A glutamate projects from a helix of the target, an HMA domain-containing protein from Moraxella. It belongs to a site where that helix meets a set of strands, and where acidic side chains mix with nonpolar ones.

The target sequence: MTTLNLTIDGMTCGGCSASVQRALQALDGVALMSISHEDGHAVVSFDDTRLSEQHILDAIEEAGFDVAIVAQ

The starting design, a helical minibinder of 75 residues: SRERARRIVERALRFSRRVLRQGSPEAEWFRDAGRLAERFLNGEASADDLRRFAARPVRSANGLRVRRQLLAAAQ

Structure prediction before any mutation:
């Protein structure tokens, strides 16, 4: 399992964290470890033998949020 | 379509700006990508300019994402 630290823009309330969680639940091998809509940060764990970080970014963008990987 | 390409480039611009705000070892690459995106949206750069920029090396996952976006916009 690989840990991914994300910045997410467009999370204006707590309901936005639920939307991110739903988007990630559609992906097999992904778990949302933490999320803060106040800081615009999330930590995601995933199986990098099954999917890539780009799949995770795509899912969050499809949900309507701008996302980037921290410290890259 | 031109509208689709513009939407993709707008996303790449916002993404590049977000990466720059948090800091990046490839900051110059992202600054240049952002400037190109702005020129494209102002009608001052072409799809060929996007393709040429996308040929520049970048190593980070964030950079690879922007490169993919610019190539998609250039189709």
């Amino acid at each position: 399992m690989t840990t991914l630290n994300l910045t997410i823009d467009g999370m204006t309330c707590g309901g936005c964290s639920a939307s991110v969680q739903r988007a990630l639940q559609a992906l097999d091998g992904v778990a949302l470890m933490s999320i803060s809509h106040e800081d615009g940060h999330a930590v995601v764990s995933f199986d990098d033998t099954r999917l890539s970080e780009q799949h995770i970014l795509d899912a969050i963008e499809e949900a309507g949020f701008d996302v980037a990987i921290v410290a890259q | 379509s031109r509208e689709r390409a513009r939407r993709i480039v707008e996303r790449a611009l916002r993404f590049s700006r977000r990466v720059l705000r948090q800091g990046s070892p490839e900051a110059e690459w992202f600054r240049d990508a952002g400037r190109l995106a702005e020129r494209f949206l102002n009608g001052e750069a072409s799809a060929d300019d996007l393709r040429r920029f996308a040929a520049r090396p970048v190593r980070s996952a964030n950079g690879l994402r922007v490169r993919r976006q610019l190539l998609a916009a250039a189709q």

All structures and effects described here are predictions from a model, and none has been checked by experiment. Each design makes one mutation in the parent sequence, meaning the best binder up to that point.

## Design 1: R65K

What happens when Arg65, on the binder's fourth helix, becomes lysine?

Result: R65K is predicted to weaken binding. The positive charge is preserved, but neither version can be placed reliably on the target, so there are no contacts to explain the difference. The starting design remains the parent sequence.

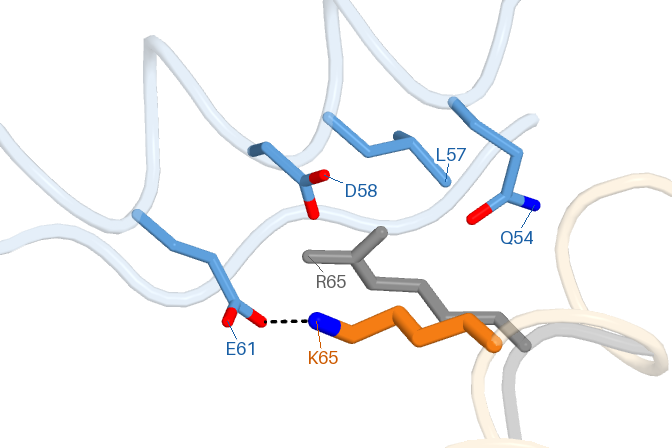
R65K, with the old side chain in gray, the new one in orange, and target residues Gln54, Leu57, Asp58 and Glu61 in blue. Dashes in these pictures mark polar contacts in a single prediction; the text counts only contacts that most of the models share.

## Design 2: R18I

How does the binder fare with a nonpolar isoleucine replacing Arg18 on its first helix?

Result: Predicted affinity is far higher, and R18I enters the parent sequence. The binder, previously without a dependable orientation, now settles with Ile18 against target Thr7, Asp9, Asp66 and Ala68. Despite the aspartates, this patch of strands seems to suit a compact, branched side chain better than a long, charged one.

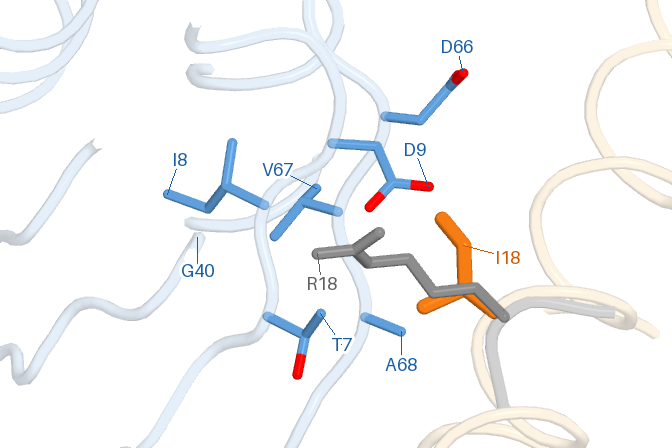
R18I among target residues including Thr7, Asp9, Asp66 and Ala68.

## Design 3: Q69L

What does leucine do in place of Gln69, on the binder's fourth helix?

Result: The mutation is expected to hurt. Gln69 only grazes target Glu61, and leucine makes no lasting contact at all. A polar amide is probably a better neighbor for that carboxylate than a hydrocarbon is. The parent sequence keeps glutamine.

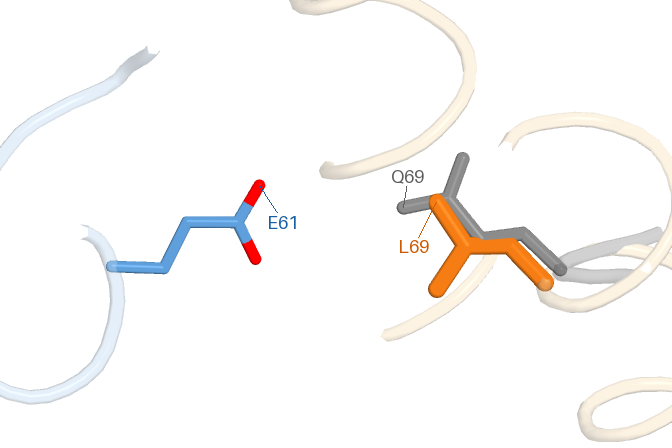
Q69L shown with target Glu61.

## Design 4: R65S

Suppose the binder's Arg65 shrinks to serine: which way does the prediction move?

Result: R65S is predicted to weaken binding greatly and is dropped. In the parent sequence, Arg65 hydrogen-bonds to target Gln54, lies against Gln54 and Leu57, and forms salt bridges with Asp58 and Glu61. Serine is presumably too short to span this face of the target helix, and the binder's placement becomes uncertain.

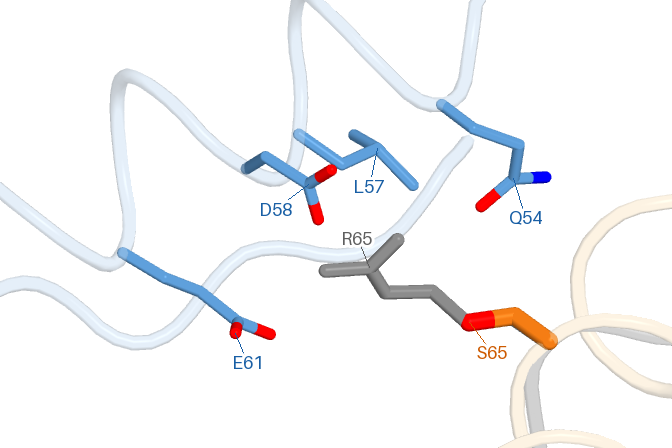
R65S laid onto the parent's pose, with target Gln54, Leu57, Asp58 and Glu61.

## Design 5: F15W

What follows from enlarging Phe15, on the binder's first helix, to tryptophan?

Result: The change is computed to be highly unfavorable. Phe15 rests on a nonpolar patch formed by target Leu57, Val67 and Ala68, whereas tryptophan yields no convincing complex. The double ring may need more room than there is between the target's helix and strand. Phenylalanine stays.

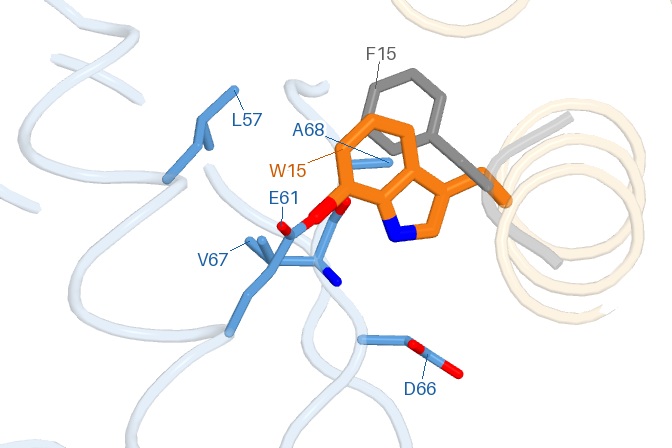
F15W beside target Leu57, Glu61, Asp66, Val67 and Ala68.

## Design 6: N62Y

How does tyrosine compare with Asn62 on the binder's fourth helix?

Result: Predicted affinity is far lower, so asparagine is retained. Asn62 sits against target Ile69 and hydrogen-bonds to its backbone, while the tyrosine variant has no well-defined binding mode. A backbone hydrogen bond demands a particular distance and angle, which the much longer tyrosine is unlikely to reproduce.

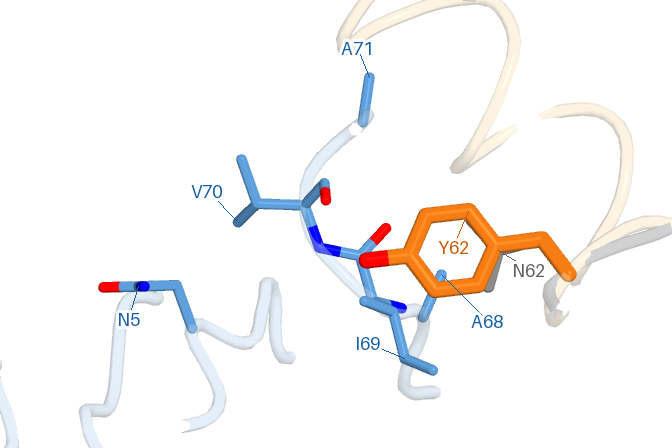
N62Y superimposed on the parent's pose, near target Ala68, Ile69 and Val70.

## Design 7: R65H

And if the binder's Arg65 becomes histidine?

Result: R65H is expected to enhance affinity and joins the parent sequence. Histidine keeps the hydrogen bond to target Gln54 and the packing against Gln54 and Leu57. It gives up the salt bridges to Asp58 and Glu61 and hydrogen-bonds to Glu61 instead. Elsewhere, binder Ile18 gains contact with target Val67, and binder Arg68 now touches and hydrogen-bonds to Gln54. The compact ring may let its neighbors seat better, outweighing the lost charge pairs.

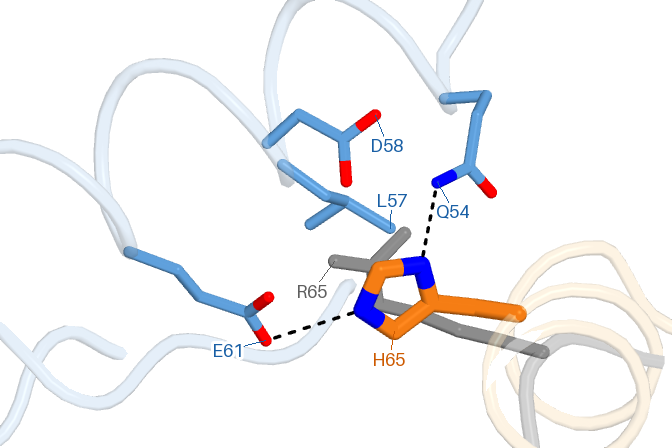
R65H facing target Gln54, Leu57, Asp58 and Glu61.

## Design 8: R21Y

What is the effect of exchanging Arg21, on the binder's first helix, for tyrosine?

Result: The exchange is expected to reduce affinity sharply and is not kept. Arg21 forms a salt bridge with target Asp9, and neutral tyrosine finds no stable partner. Binder Ile18 also loses touch with target Asp9 and Val67, and binder Gln69 loses a hydrogen bond to target Glu61. The salt bridge therefore seems to steady the wider interface.

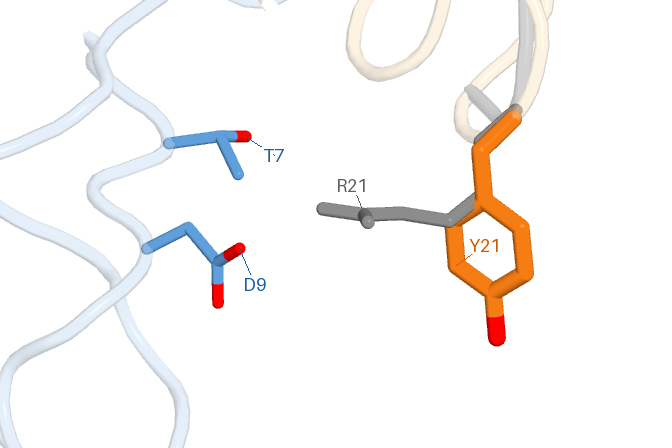
R21Y with target Thr7 and Asp9.

## Design 9: A61W

Ala61 on the binder's fourth helix carries just a methyl group, so what does tryptophan do there?

Result: A61W is predicted to weaken binding severely. Alanine fits against target Glu53, but with tryptophan no trustworthy arrangement of the two proteins emerges. Crowding against the target helix is a likely cause. The parent sequence is unchanged.

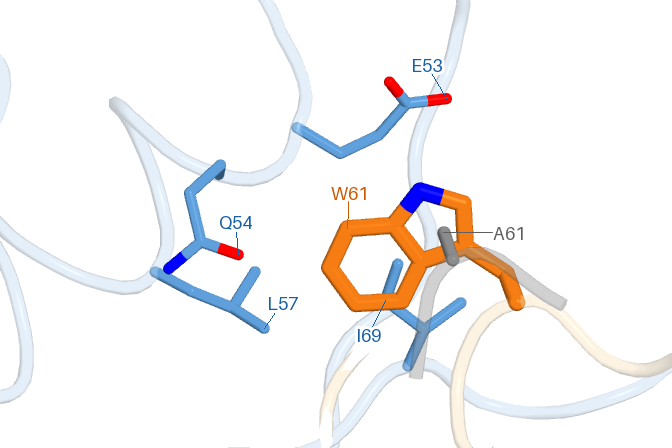
A61W near target Glu53, Gln54, Leu57 and Ile69.

## Design 10: R14E

What if a charge on the binder's first helix is reversed, with Arg14 becoming glutamate?

Result: The reversal is computed to be strongly unfavorable, and arginine remains. Arg14 lies along target Asp66 and forms a salt bridge with it. Glutamate would bring like charges together, which plausibly explains why this variant cannot be positioned with confidence.

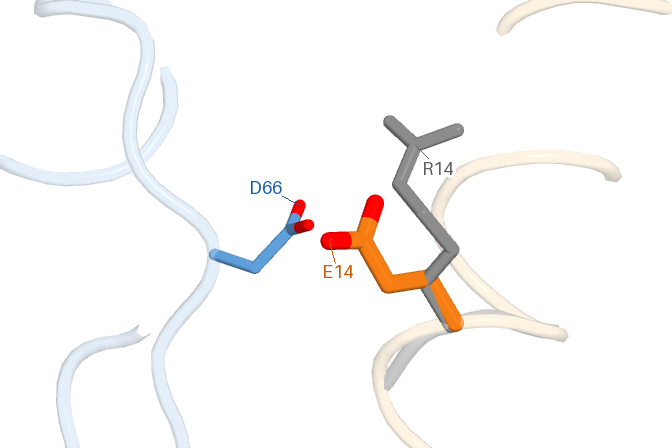
R14E laid onto the parent's pose, beside target Asp66.

## Design 11: I18L

Leucine and isoleucine are isomers, so how do they compare at binder position 18?

Result: Predicted affinity is lower with leucine. It still meets target Asp9, Asp66, Val67 and Ala68, but misses Thr7, which Ile18 reaches. Isoleucine branches closer to the backbone, and that shape appears to cover the strands more completely. Ile18 is carried forward.

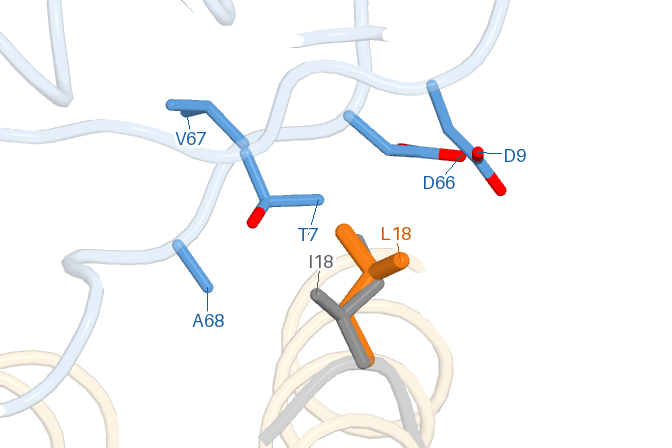
I18L with target Thr7, Asp9, Asp66, Val67 and Ala68.

## Design 12: H65T

Where does threonine stand relative to the binder's His65?

Result: H65T is expected to hurt a great deal and is set aside. His65 hydrogen-bonds to target Gln54 and Glu61 while leaning on Gln54 and Leu57, and with threonine the complex is no longer well defined. Like serine, threonine can form hydrogen bonds but probably lacks the reach.

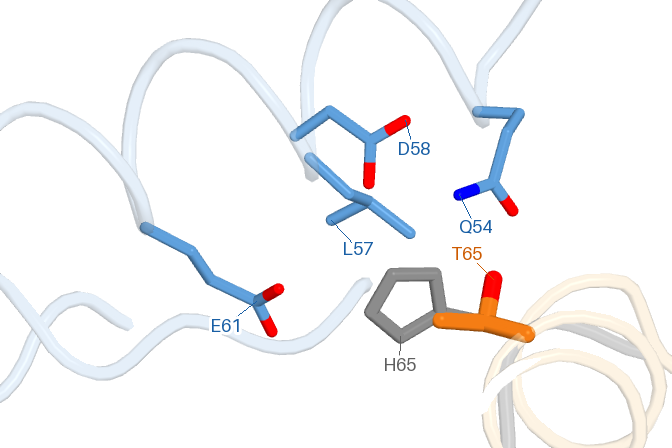
H65T overlaid on the parent's pose, with target Gln54, Leu57, Asp58 and Glu61.

## Design 13: Q69K

What comes of replacing the binder's Gln69 with lysine?

Result: Q69K is predicted to strengthen binding and becomes part of the parent sequence. The hydrogen bond to target Glu61 turns into a salt bridge. Binder Arg11 also gains a hydrogen bond to the backbone of target Phe65 and a salt bridge with Asp66. Together with the leucine result, this suggests that a neighbor of Glu61 does better polar than nonpolar, and better still when positive.

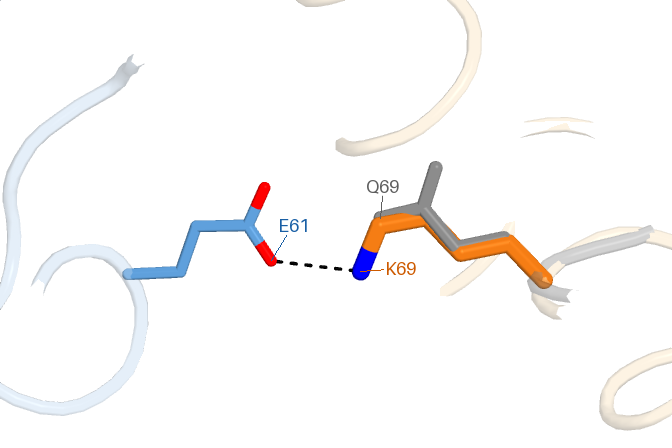
Q69K shown with target Glu61.

## Design 14: V19W

How does the prediction respond when Val19, on the binder's first helix, becomes tryptophan?

Result: Predicted affinity falls steeply, so valine stays. Val19 only brushes target Ala68, yet tryptophan leaves the binder without a reliable placement. A light contact need not mean spare room, and the large ring may simply not fit.

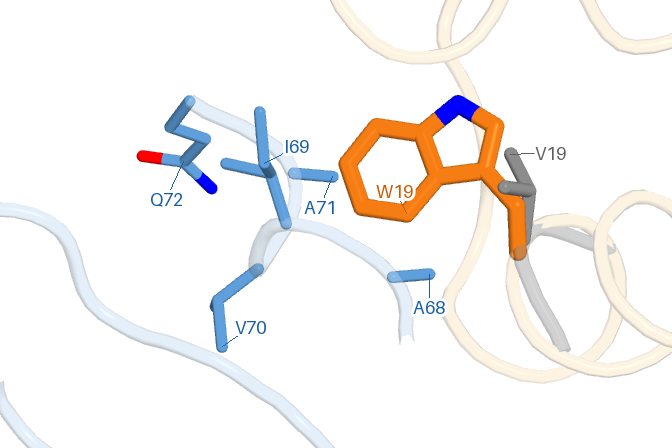
V19W placed on the parent's pose, alongside target residues Ala68 through Gln72.

## Design 15: H65R

With Lys69 now in the binder, what happens if His65 returns to arginine?

Result: The return is expected to reduce affinity, and histidine is kept. Arginine restores salt bridges with target Asp58 and Glu61 in place of histidine's hydrogen bond to Glu61. However, binder Arg11 loses its packing against Glu61 and its hydrogen bond to the target's Phe65 backbone, and binder Ile18 parts from target Val67. Attractive local contacts apparently come at a cost to the first helix.

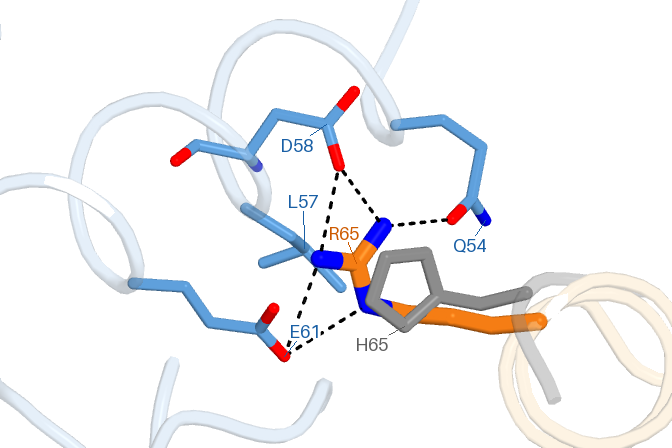
H65R facing target Gln54, Leu57, Asp58 and Glu61.

## Design 16: N62L

Leucine resembles asparagine in outline, so what does it do in place of the binder's Asn62?

Result: N62L is computed to be very unfavorable and is discarded. Leucine's side chain cannot make the hydrogen bond that Asn62 offers the backbone of target Ile69, and no clear binding mode remains. Since both leucine and tyrosine fare poorly, the amide itself probably matters, beyond size alone.

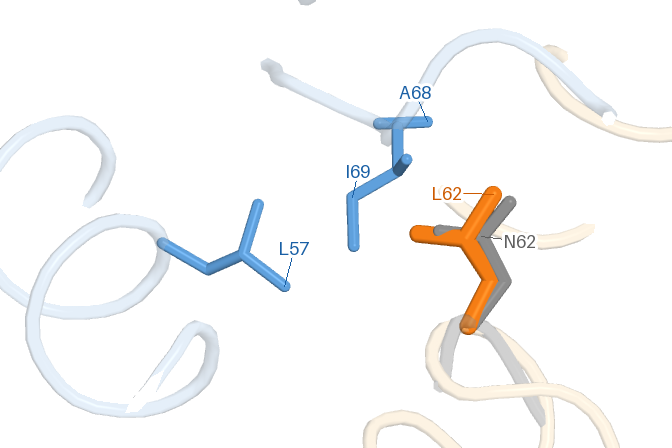
N62L laid onto the parent's pose, with target Leu57, Ala68 and Ile69.

## Design 17: F15V

What happens when the binder's Phe15 is cut down to valine?

Result: F15V is expected to help and is adopted. Phenylalanine presses against target Leu57, Val67 and Ala68, whereas valine only skims Glu61, Val67 and Ala68. Binder Asn62, meanwhile, gains contact with target Ala68. Valine's own contacts do not explain the gain, but relief of crowding would fit both this outcome and that of tryptophan.

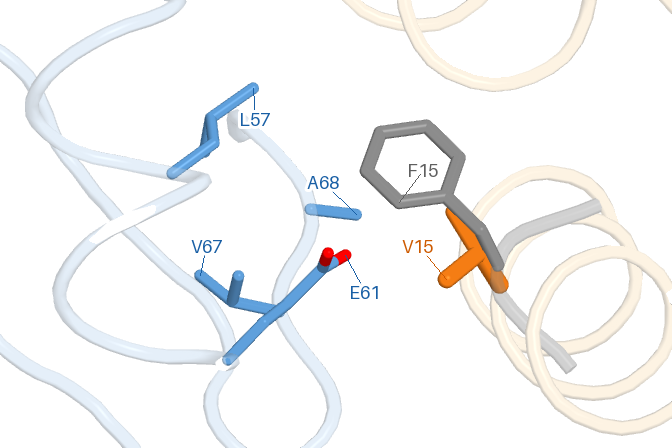
F15V beside target Leu57, Glu61, Val67 and Ala68.

## What does this target want from a binder?

The best design of the series carries F15V, R18I, R65H and Q69K. Its predicted affinity is far higher than that of the start, and its interface is modelled with confidence.

Its sequence: SRERARRIVERALRVSRIVLRQGSPEAEWFRDAGRLAERFLNGEASADDLRRFAARPVRSANGLHVRRKLLAAAQ

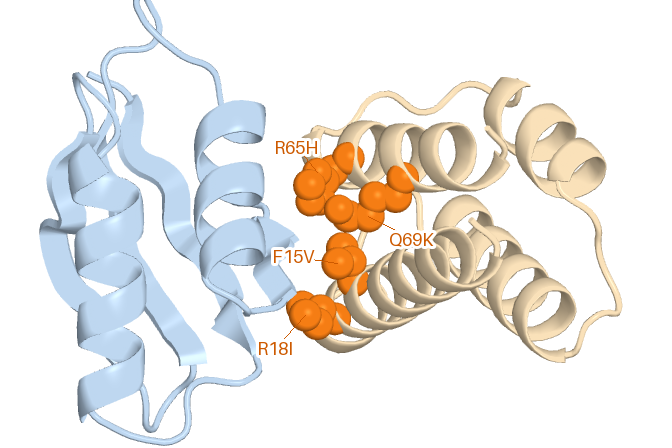
The whole final complex, with the target in pale blue, the binder in pale orange, and side chains that differ from the start as orange spheres.

On the binder's first helix, the predictions favor a compact nonpolar residue flanked by positive charges. Ile18 covers target Thr7, Asp9, Asp66 and Ala68, while binder Arg11 and Arg14 pair with Asp66, and Arg21 with Asp9. Arg11 also hydrogen-bonds to the target backbone at Glu61 and Phe65, and binder Gln22 to target Thr7 and the Ile69 backbone, though neither binder position is varied here.

On the fourth helix, they favor polar side chains of suitable reach: asparagine at 62 for the backbone of target Ile69, histidine at 65 across target Gln54, Leu57 and Glu61, and lysine at 69 for the charge of Glu61. Binder Arg68 adds a salt bridge to target Asp58.

The predictions prefer small side chains at binder positions 15, 19 and 61, and count heavily against tryptophan at each. They also argue against glutamate at 14, tyrosine at 21, loss of the amide at 62, short hydroxyl side chains at 65 and leucine at 69. Acidic as the site is, positive charge is not favored everywhere: at positions 18 and 65, isoleucine and histidine give higher predicted affinity than arginine.